Interviewer: The target is the E3 ubiquitin-protein ligase NRDP1: MGYDMERFIGYVNEGLICCICRDVLQDPLQAPCEHAFCTSCIHGWLIHHNSCPEDRQFLDLCVLRPLYRYMRNDLNRLQLHCTNRGRGCEIVCSLESIDSHECDCEYTPIPCPNNACPVHVERRNLYNHVVVCEFRTRECPNGCGYVILGPEDAQHNCVAELRTELELLRVKCPR

The starting minibinder is: SRERRRRRRAAAYEALKREFYEEFEKYKASGDEKNFKIPRKLRKAALKVAINEELEREMNELYFEVLLLQ

Modelled complex:
Amino acid sequence: MGYDMERFIGYVNEGLICCICRDVLQDPLQAPCEHAFCTSCIHGWLIHHNSCPEDRQFLDLCVLRPLYRYMRNDLNRLQLHCTNRGRGCEIVCSLESIDSHECDCEYTPIPCPNNACPVHVERRNLYNHVVVCEFRTRECPNGCGYVILGPEDAQHNCVAELRTELELLRVKCPR
Amino acid sequence: SRERRRRRRAAAYEALKREFYEEFEKYKASGDEKNFKIPRKLRKAALKVAINEELEREMNELYFEVLLLQ
């Protein structure tokens, strides 16, 4: 599938639009008939078809080639909004640079690093979540060596566990 | 819960697929090539809620039937 047309600012040349999904080309391939497609779109089409979707000329996977250089340069210069625009990201950059931005975008939802935590938070809010997360690991404050691993361990009682272990030792070692 | 979200997504996919069929029947009846935009939007929405690759493939094959009529 291509990049969503609604993200782009200004005019997008029809030659930069996938003939299958009608979005901006992603990983573009070009047929000998000069029609262009996203790699995923034309590979999916060619599973059950042997022709160009636009002009019905015979088309095989092996004759697809990279987008013509001038078209590829024009594609890379297109300006678009960050995918996180709906979350408040106001960044606009070239298609060539958008992946670098999105890797570091403060508005990208990322999973909590604490084990078993199902929460996703925007990168800018990660620290505020992690320090109060119920799934954060912490040592028992009594210094017994027990590691509290989440809300299920919140009922840990050092005294009860030590008493249980002492009773087991009394049974195994009667005197 | 994860299972509840999964059920909601599955129900949403089925609703969008039904709507796709209805719009496809209108497209076949009208002969208007510009109606292609409506099935395209429905395909995109269905792919966003598909829970696995099998459903994605199913929606794509339905969409490819529209492309074949052009």

Designer: Every structure and effect on binding here comes from computation, not experiment.

Interviewer: The first candidate makes p.Arg40Ser and p.Leu67Tyr in the binder. Arg40 touches the target's Cys21 and Arg22 and forms a salt bridge with its Asp23, while Leu67 meets its Ile20, Trp45 and Arg56. Is this a better binder?

Designer: No, it's predicted to be far poorer, with no reliable binding arrangement. Serine lacks arginine's reach and charge, and tyrosine may crowd leucine's site.

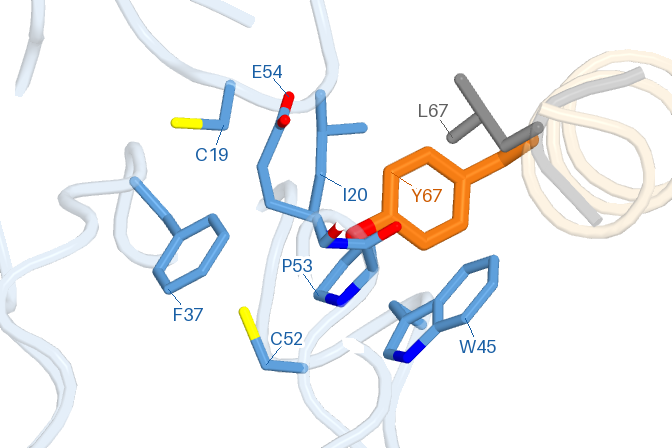
p.Leu67Tyr overlaid on the earlier pose near Ile20 and Trp45, with old side chains gray, new ones orange and target residues blue. Dashes in these pictures mark polar contacts in a single prediction; some don't hold up in repeat predictions, and the text doesn't count them.

Interviewer: Binder Arg43 grazes the target's Met1 and Cys21. Binder Leu68 rests on target Trp45 and His49, and its backbone hydrogen-bonds to Arg56. Do p.Arg43Pro and p.Leu68Phe leave binding unchanged?

Designer: No, predicted binding drops sharply, and the placement is uncertain. Proline could disrupt the second helix, or phenylalanine could be too bulky.

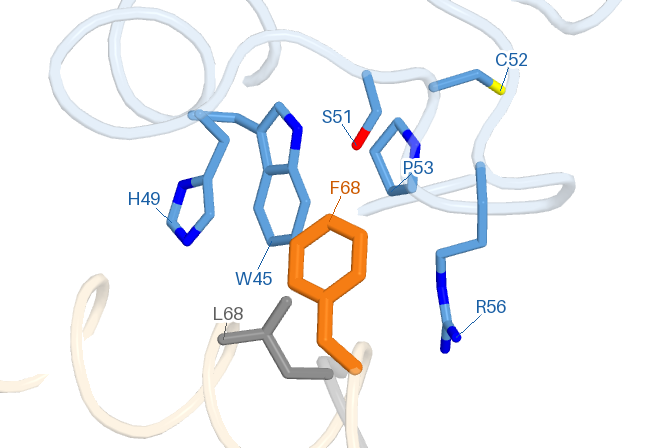
p.Leu68Phe overlaid on the earlier pose near target Trp45, His49 and Arg56.

Interviewer: Suppose we swap in p.Arg43Trp at that grazing position, with p.Ile51Val in a binder loop that has no steady target contact. An upgrade?

Designer: Yes, a predicted upgrade, and both changes carry forward. Trp43 lies against target Met1 and Cys21, where a broad ring plausibly suits the sulfur-containing side chains. Binder Lys44 gains packing and a backbone hydrogen bond at target Cys21 but loses its salt bridge to Asp4, and binder Glu61 now meets target His48. Val51 stays out of contact, though it may still contribute.

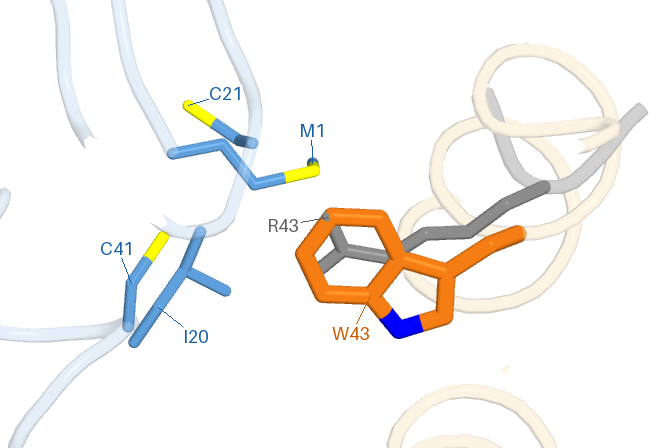
p.Arg43Trp beside target Met1 and Cys21.

Interviewer: Binder Lys41 brushes target Glu6, and binder Leu47 sits on target Met1. Do p.Lys41His and p.Leu47Gln improve on the best design so far?

Designer: No, the prediction is far poorer, without a trustworthy pose. Histidine largely gives up a positive charge near an acid, and glutamine puts a polar group against greasy methionine. Either could hurt.

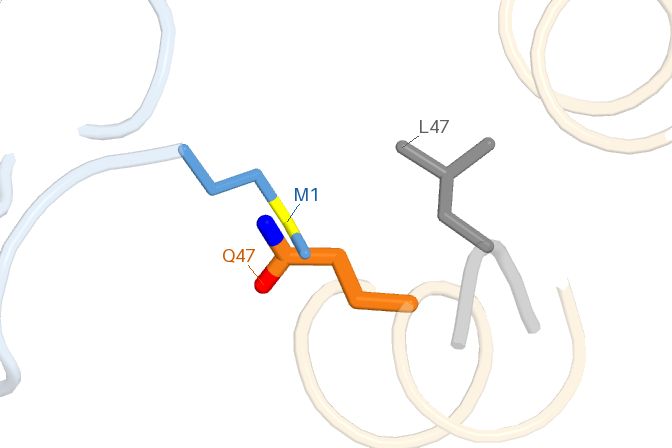
p.Leu47Gln overlaid on the earlier pose beside target Met1.

Interviewer: Binder Lys44 contacts the target's Met1, Cys21 and Asp23. Does p.Lys44Arg, with p.Leu47Ile beside Met1, leave binding unchanged?

Designer: No, computed binding goes down. Both still touch target Met1, and Arg44 keeps the Asp23 salt bridge, but its packing and hydrogen bond at Cys21 disappear. Lysine's slimmer tip may fit better, although isoleucine's branching could also matter.

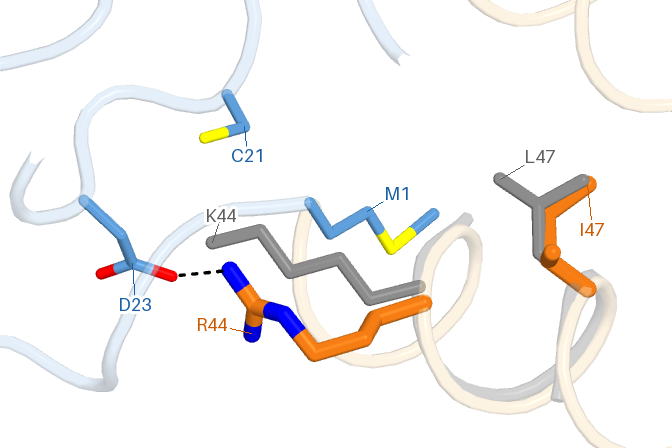
p.Lys44Arg and p.Leu47Ile with target Met1, Cys21 and Asp23.

Interviewer: Binder Tyr63 hydrogen-bonds to the backbone of target Ile20. Would p.Tyr63Met be an upgrade, paired with p.Lys41His near target Glu6?

Designer: No, a steep predicted downgrade, with no dependable pose. Methionine has no hydroxyl for that bond, but the histidine could also be responsible.

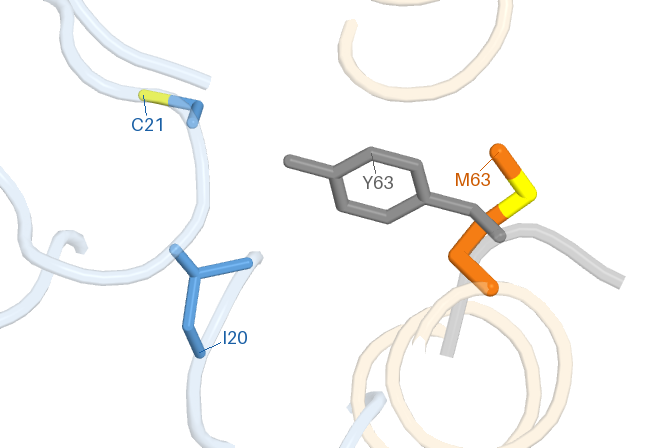
p.Tyr63Met overlaid on the earlier pose near target Ile20 and Cys21.

Interviewer: Binder Lys48 leans on target Met1, and binder Phe64 covers target Gly44, Trp45 and His49. Do p.Lys48Tyr and p.Phe64His make a better binder?

Designer: No, a far poorer one in the model, which cannot place it confidently. Histidine is smaller and more polar, perhaps a poor cover for glycine and tryptophan. Tyrosine's share is unknown.

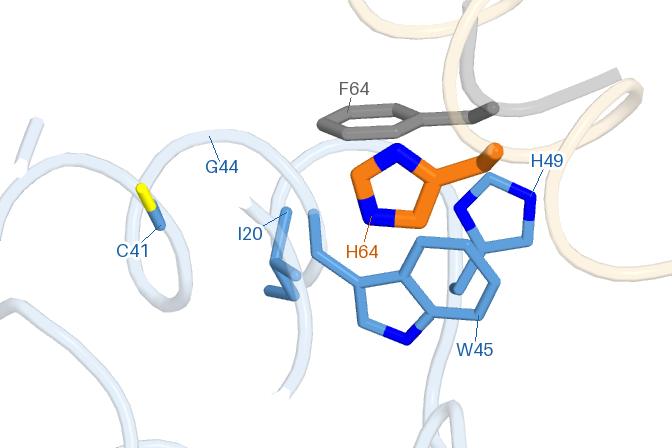
p.Phe64His overlaid on the earlier pose near target Gly44, Trp45 and His49.

Interviewer: Binder Lys37 has no steady target contact, and binder Arg57 just skims target Ile47. Is binding unchanged by p.Lys37Arg and p.Arg57Gln?

Designer: No, predicted binding goes up, so both stay. Gln57 settles against target Ile47, while Arg37 remains out of contact. An uncharged side chain may sit more easily beside isoleucine, but neither change is tried alone.

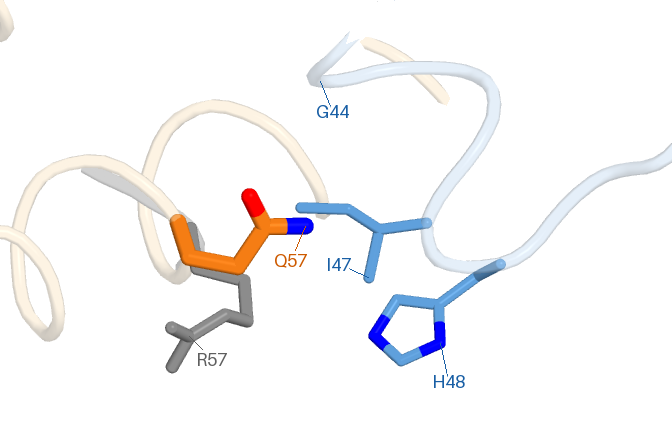
p.Arg57Gln near target Gly44, Ile47 and His48.

Interviewer: Suppose p.Lys44Arg returns at the target's Cys21 and Asp23, with p.Phe64Leu over its Gly44 and Trp45. An upgrade?

Designer: No, a large computed downgrade, leaving the pose unresolved. Leucine is hydrophobic but lacks a flat aromatic face, and arginine may again fit poorly.

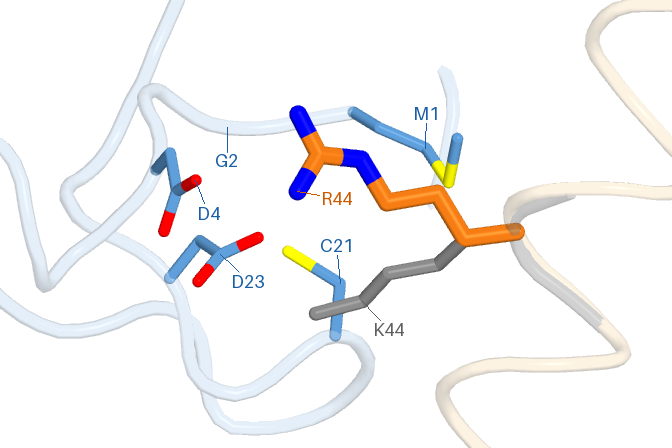
p.Lys44Arg overlaid on the earlier pose near target Met1, Cys21 and Asp23.

Interviewer: Binder Arg40 now lies along target Cys21 and Arg22, and binder Tyr63 still bonds to target Ile20. Is the version with p.Arg40Gln and p.Tyr63Arg better?

Designer: No, it's predicted to be much poorer, with no convincing placement. Glutamine shortens one contact, while arginine replaces a rigid ring with a flexible, charged chain beside a hydrophobic residue. Both could cost packing.

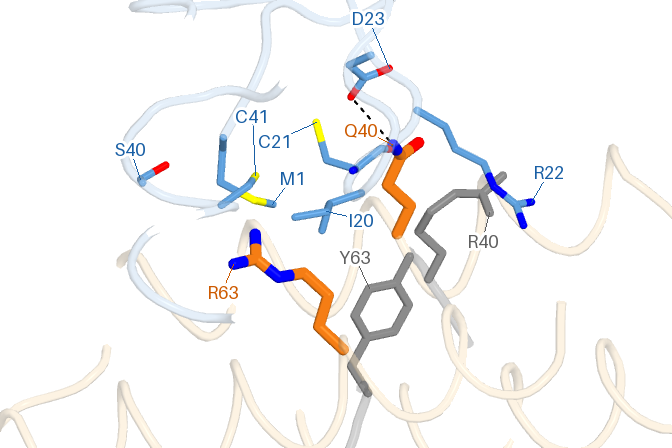
p.Arg40Gln and p.Tyr63Arg near target Ile20, Cys21 and Arg22.

Interviewer: Binder Glu61 touches target His48, and binder Phe64 covers the nearby Gly44 and Trp45. Do p.Glu61Pro and p.Phe64Met leave binding unchanged?

Designer: No, modelled binding falls steeply, and no clear pose emerges. Proline may distort the third helix, and methionine removes the aromatic ring.

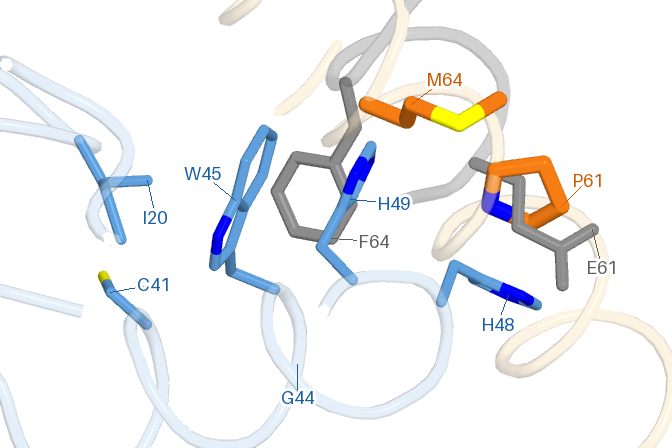
p.Phe64Met and p.Glu61Pro near target Gly44, Trp45 and His48.

Interviewer: Would p.Arg40Tyr and p.Tyr63Pro be an upgrade at those contacts with the target's Ile20 to Arg22 loop?

Designer: No, a major predicted downgrade, again without a reliable pose. Proline removes the hydrogen-bonding hydroxyl and probably strains the helix, which obscures any effect of Tyr40.

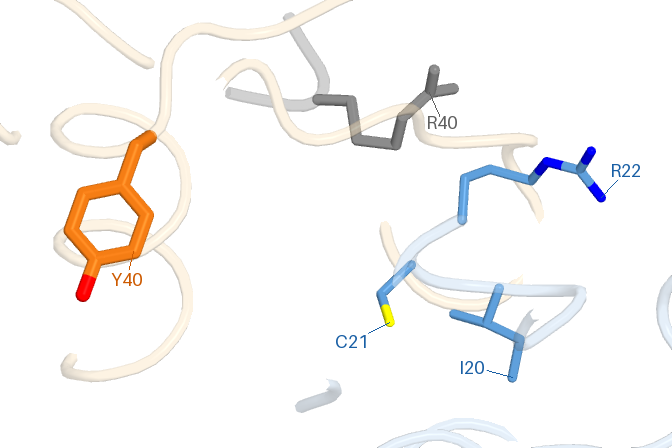
p.Arg40Tyr overlaid on the earlier pose near target Ile20, Cys21 and Arg22.

Interviewer: Binder Leu67 now shares target Trp45 with binder Phe64. Do p.Phe64Met and p.Leu67Trp give a better binder?

Designer: No, the prediction is far poorer. Met64 touches target Ile20, Gly44 and Trp45 but misses His49. Trp67 reaches target Cys19, Ile20, Trp45 and Pro53, while binder Gln57 leaves target Ile47. Wider contact evidently needn't mean a better fit, and the missing ring at 64 may contribute.

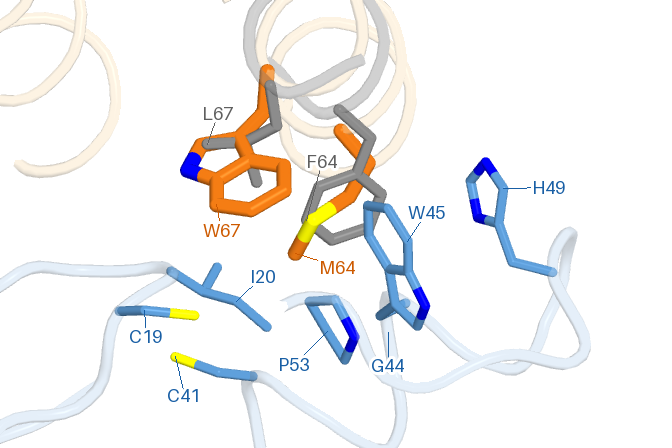
p.Phe64Met and p.Leu67Trp near target Ile20, Trp45 and Pro53.

Interviewer: Binder Trp43 and Lys44 both lie against target Met1 and Cys21, with Lys44 also pairing with Asp23. Is binding unchanged by p.Trp43Gly and p.Lys44Tyr?

Designer: No, predicted binding plunges, and the placement is doubtful. Glycine strips away the ring and may loosen the helix, while tyrosine cannot form the salt bridge.

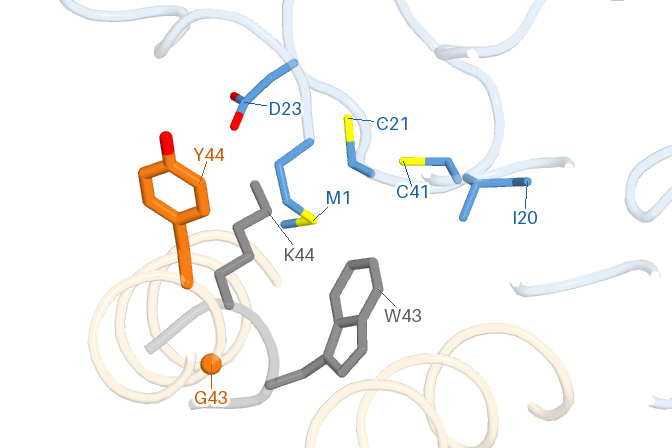
p.Lys44Tyr and p.Trp43Gly near target Met1, Cys21 and Asp23.

Interviewer: Suppose we make p.Arg40Asp, at target Cys21 and Arg22, and p.Leu47Tyr, at target Met1. An upgrade?

Designer: No, a large predicted downgrade with no settled pose. Aspartate might attract target Arg22, but it is short and could repel Asp23. Tyrosine may also crowd Met1.

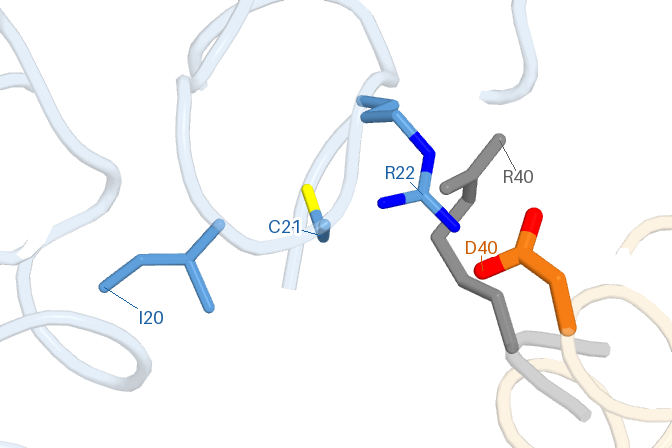
p.Arg40Asp near target Ile20, Cys21 and Arg22.

Interviewer: Leu62 and Val66, in the binder's third helix, make no steady target contact. Do p.Leu62Ile and p.Val66Ala beat the best design so far?

Designer: Yes, this is predicted to be the better binder, and both changes stay. Neither new residue holds a target contact. Binder Gln57 and Leu67 lose their packing on target Ile47 and Trp45 respectively, and binder Arg40 sits close to the like charge of target Arg22. These contacts don't explain the gain, though alanine may favor the helix.

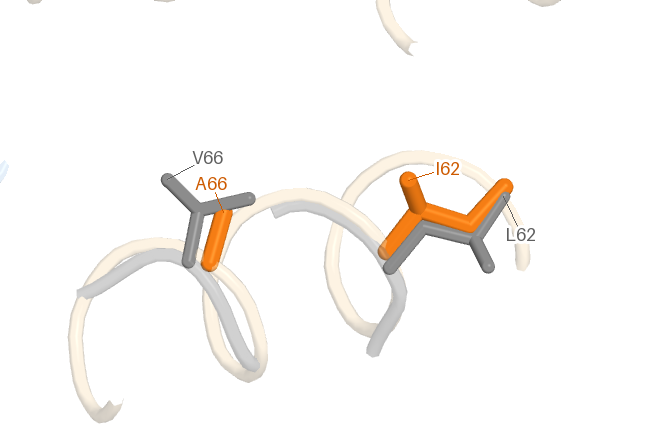
p.Leu62Ile and p.Val66Ala, with no target residue close enough to draw.

Interviewer: Which design comes out best overall?

Designer: That one, predicted to bind far better than the start, with a confidently modelled interface. It carries p.Lys37Arg, p.Arg43Trp, p.Ile51Val, p.Arg57Gln, p.Leu62Ile and p.Val66Ala: SRERRRRRRAAAYEALKREFYEEFEKYKASGDEKNFRIPRKLWKAALKVAVNEELEQEMNEIYFEALLLQ

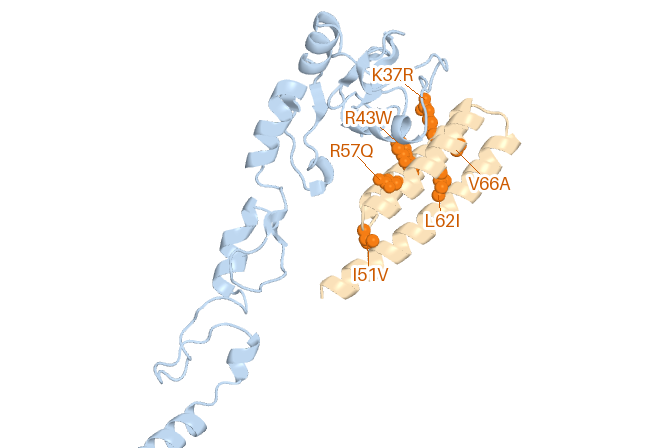
The final complex, with the target pale blue, the binder pale orange and changed side chains as orange spheres.

Interviewer: What does this target want from a binder?

Designer: On the binder's second helix, the predictions favor tryptophan at 43 and leucine at 47 against the target's Met1, with the tryptophan also covering Cys21. They favor lysine at 44 for the target's Cys21 backbone and Asp23, lysine at 41 for its Glu6, and a long arginine at 40 along its Cys21 and Arg22.

On the third helix, they favor tyrosine at 63 bonding to target Ile20, phenylalanine at 64 over target Gly44, Trp45 and His49, and leucine at 68 by target Trp45 and Arg56. Glutamate at 61 adds contact with target His48.

Because the changes come in pairs, each preference is an inference. The predictions argue against helix prolines, larger rings at 67 or 68, and replacing Arg40, Lys44, Tyr63 or Phe64, even with similar residues. They leave more room for modest changes away from the main contacts.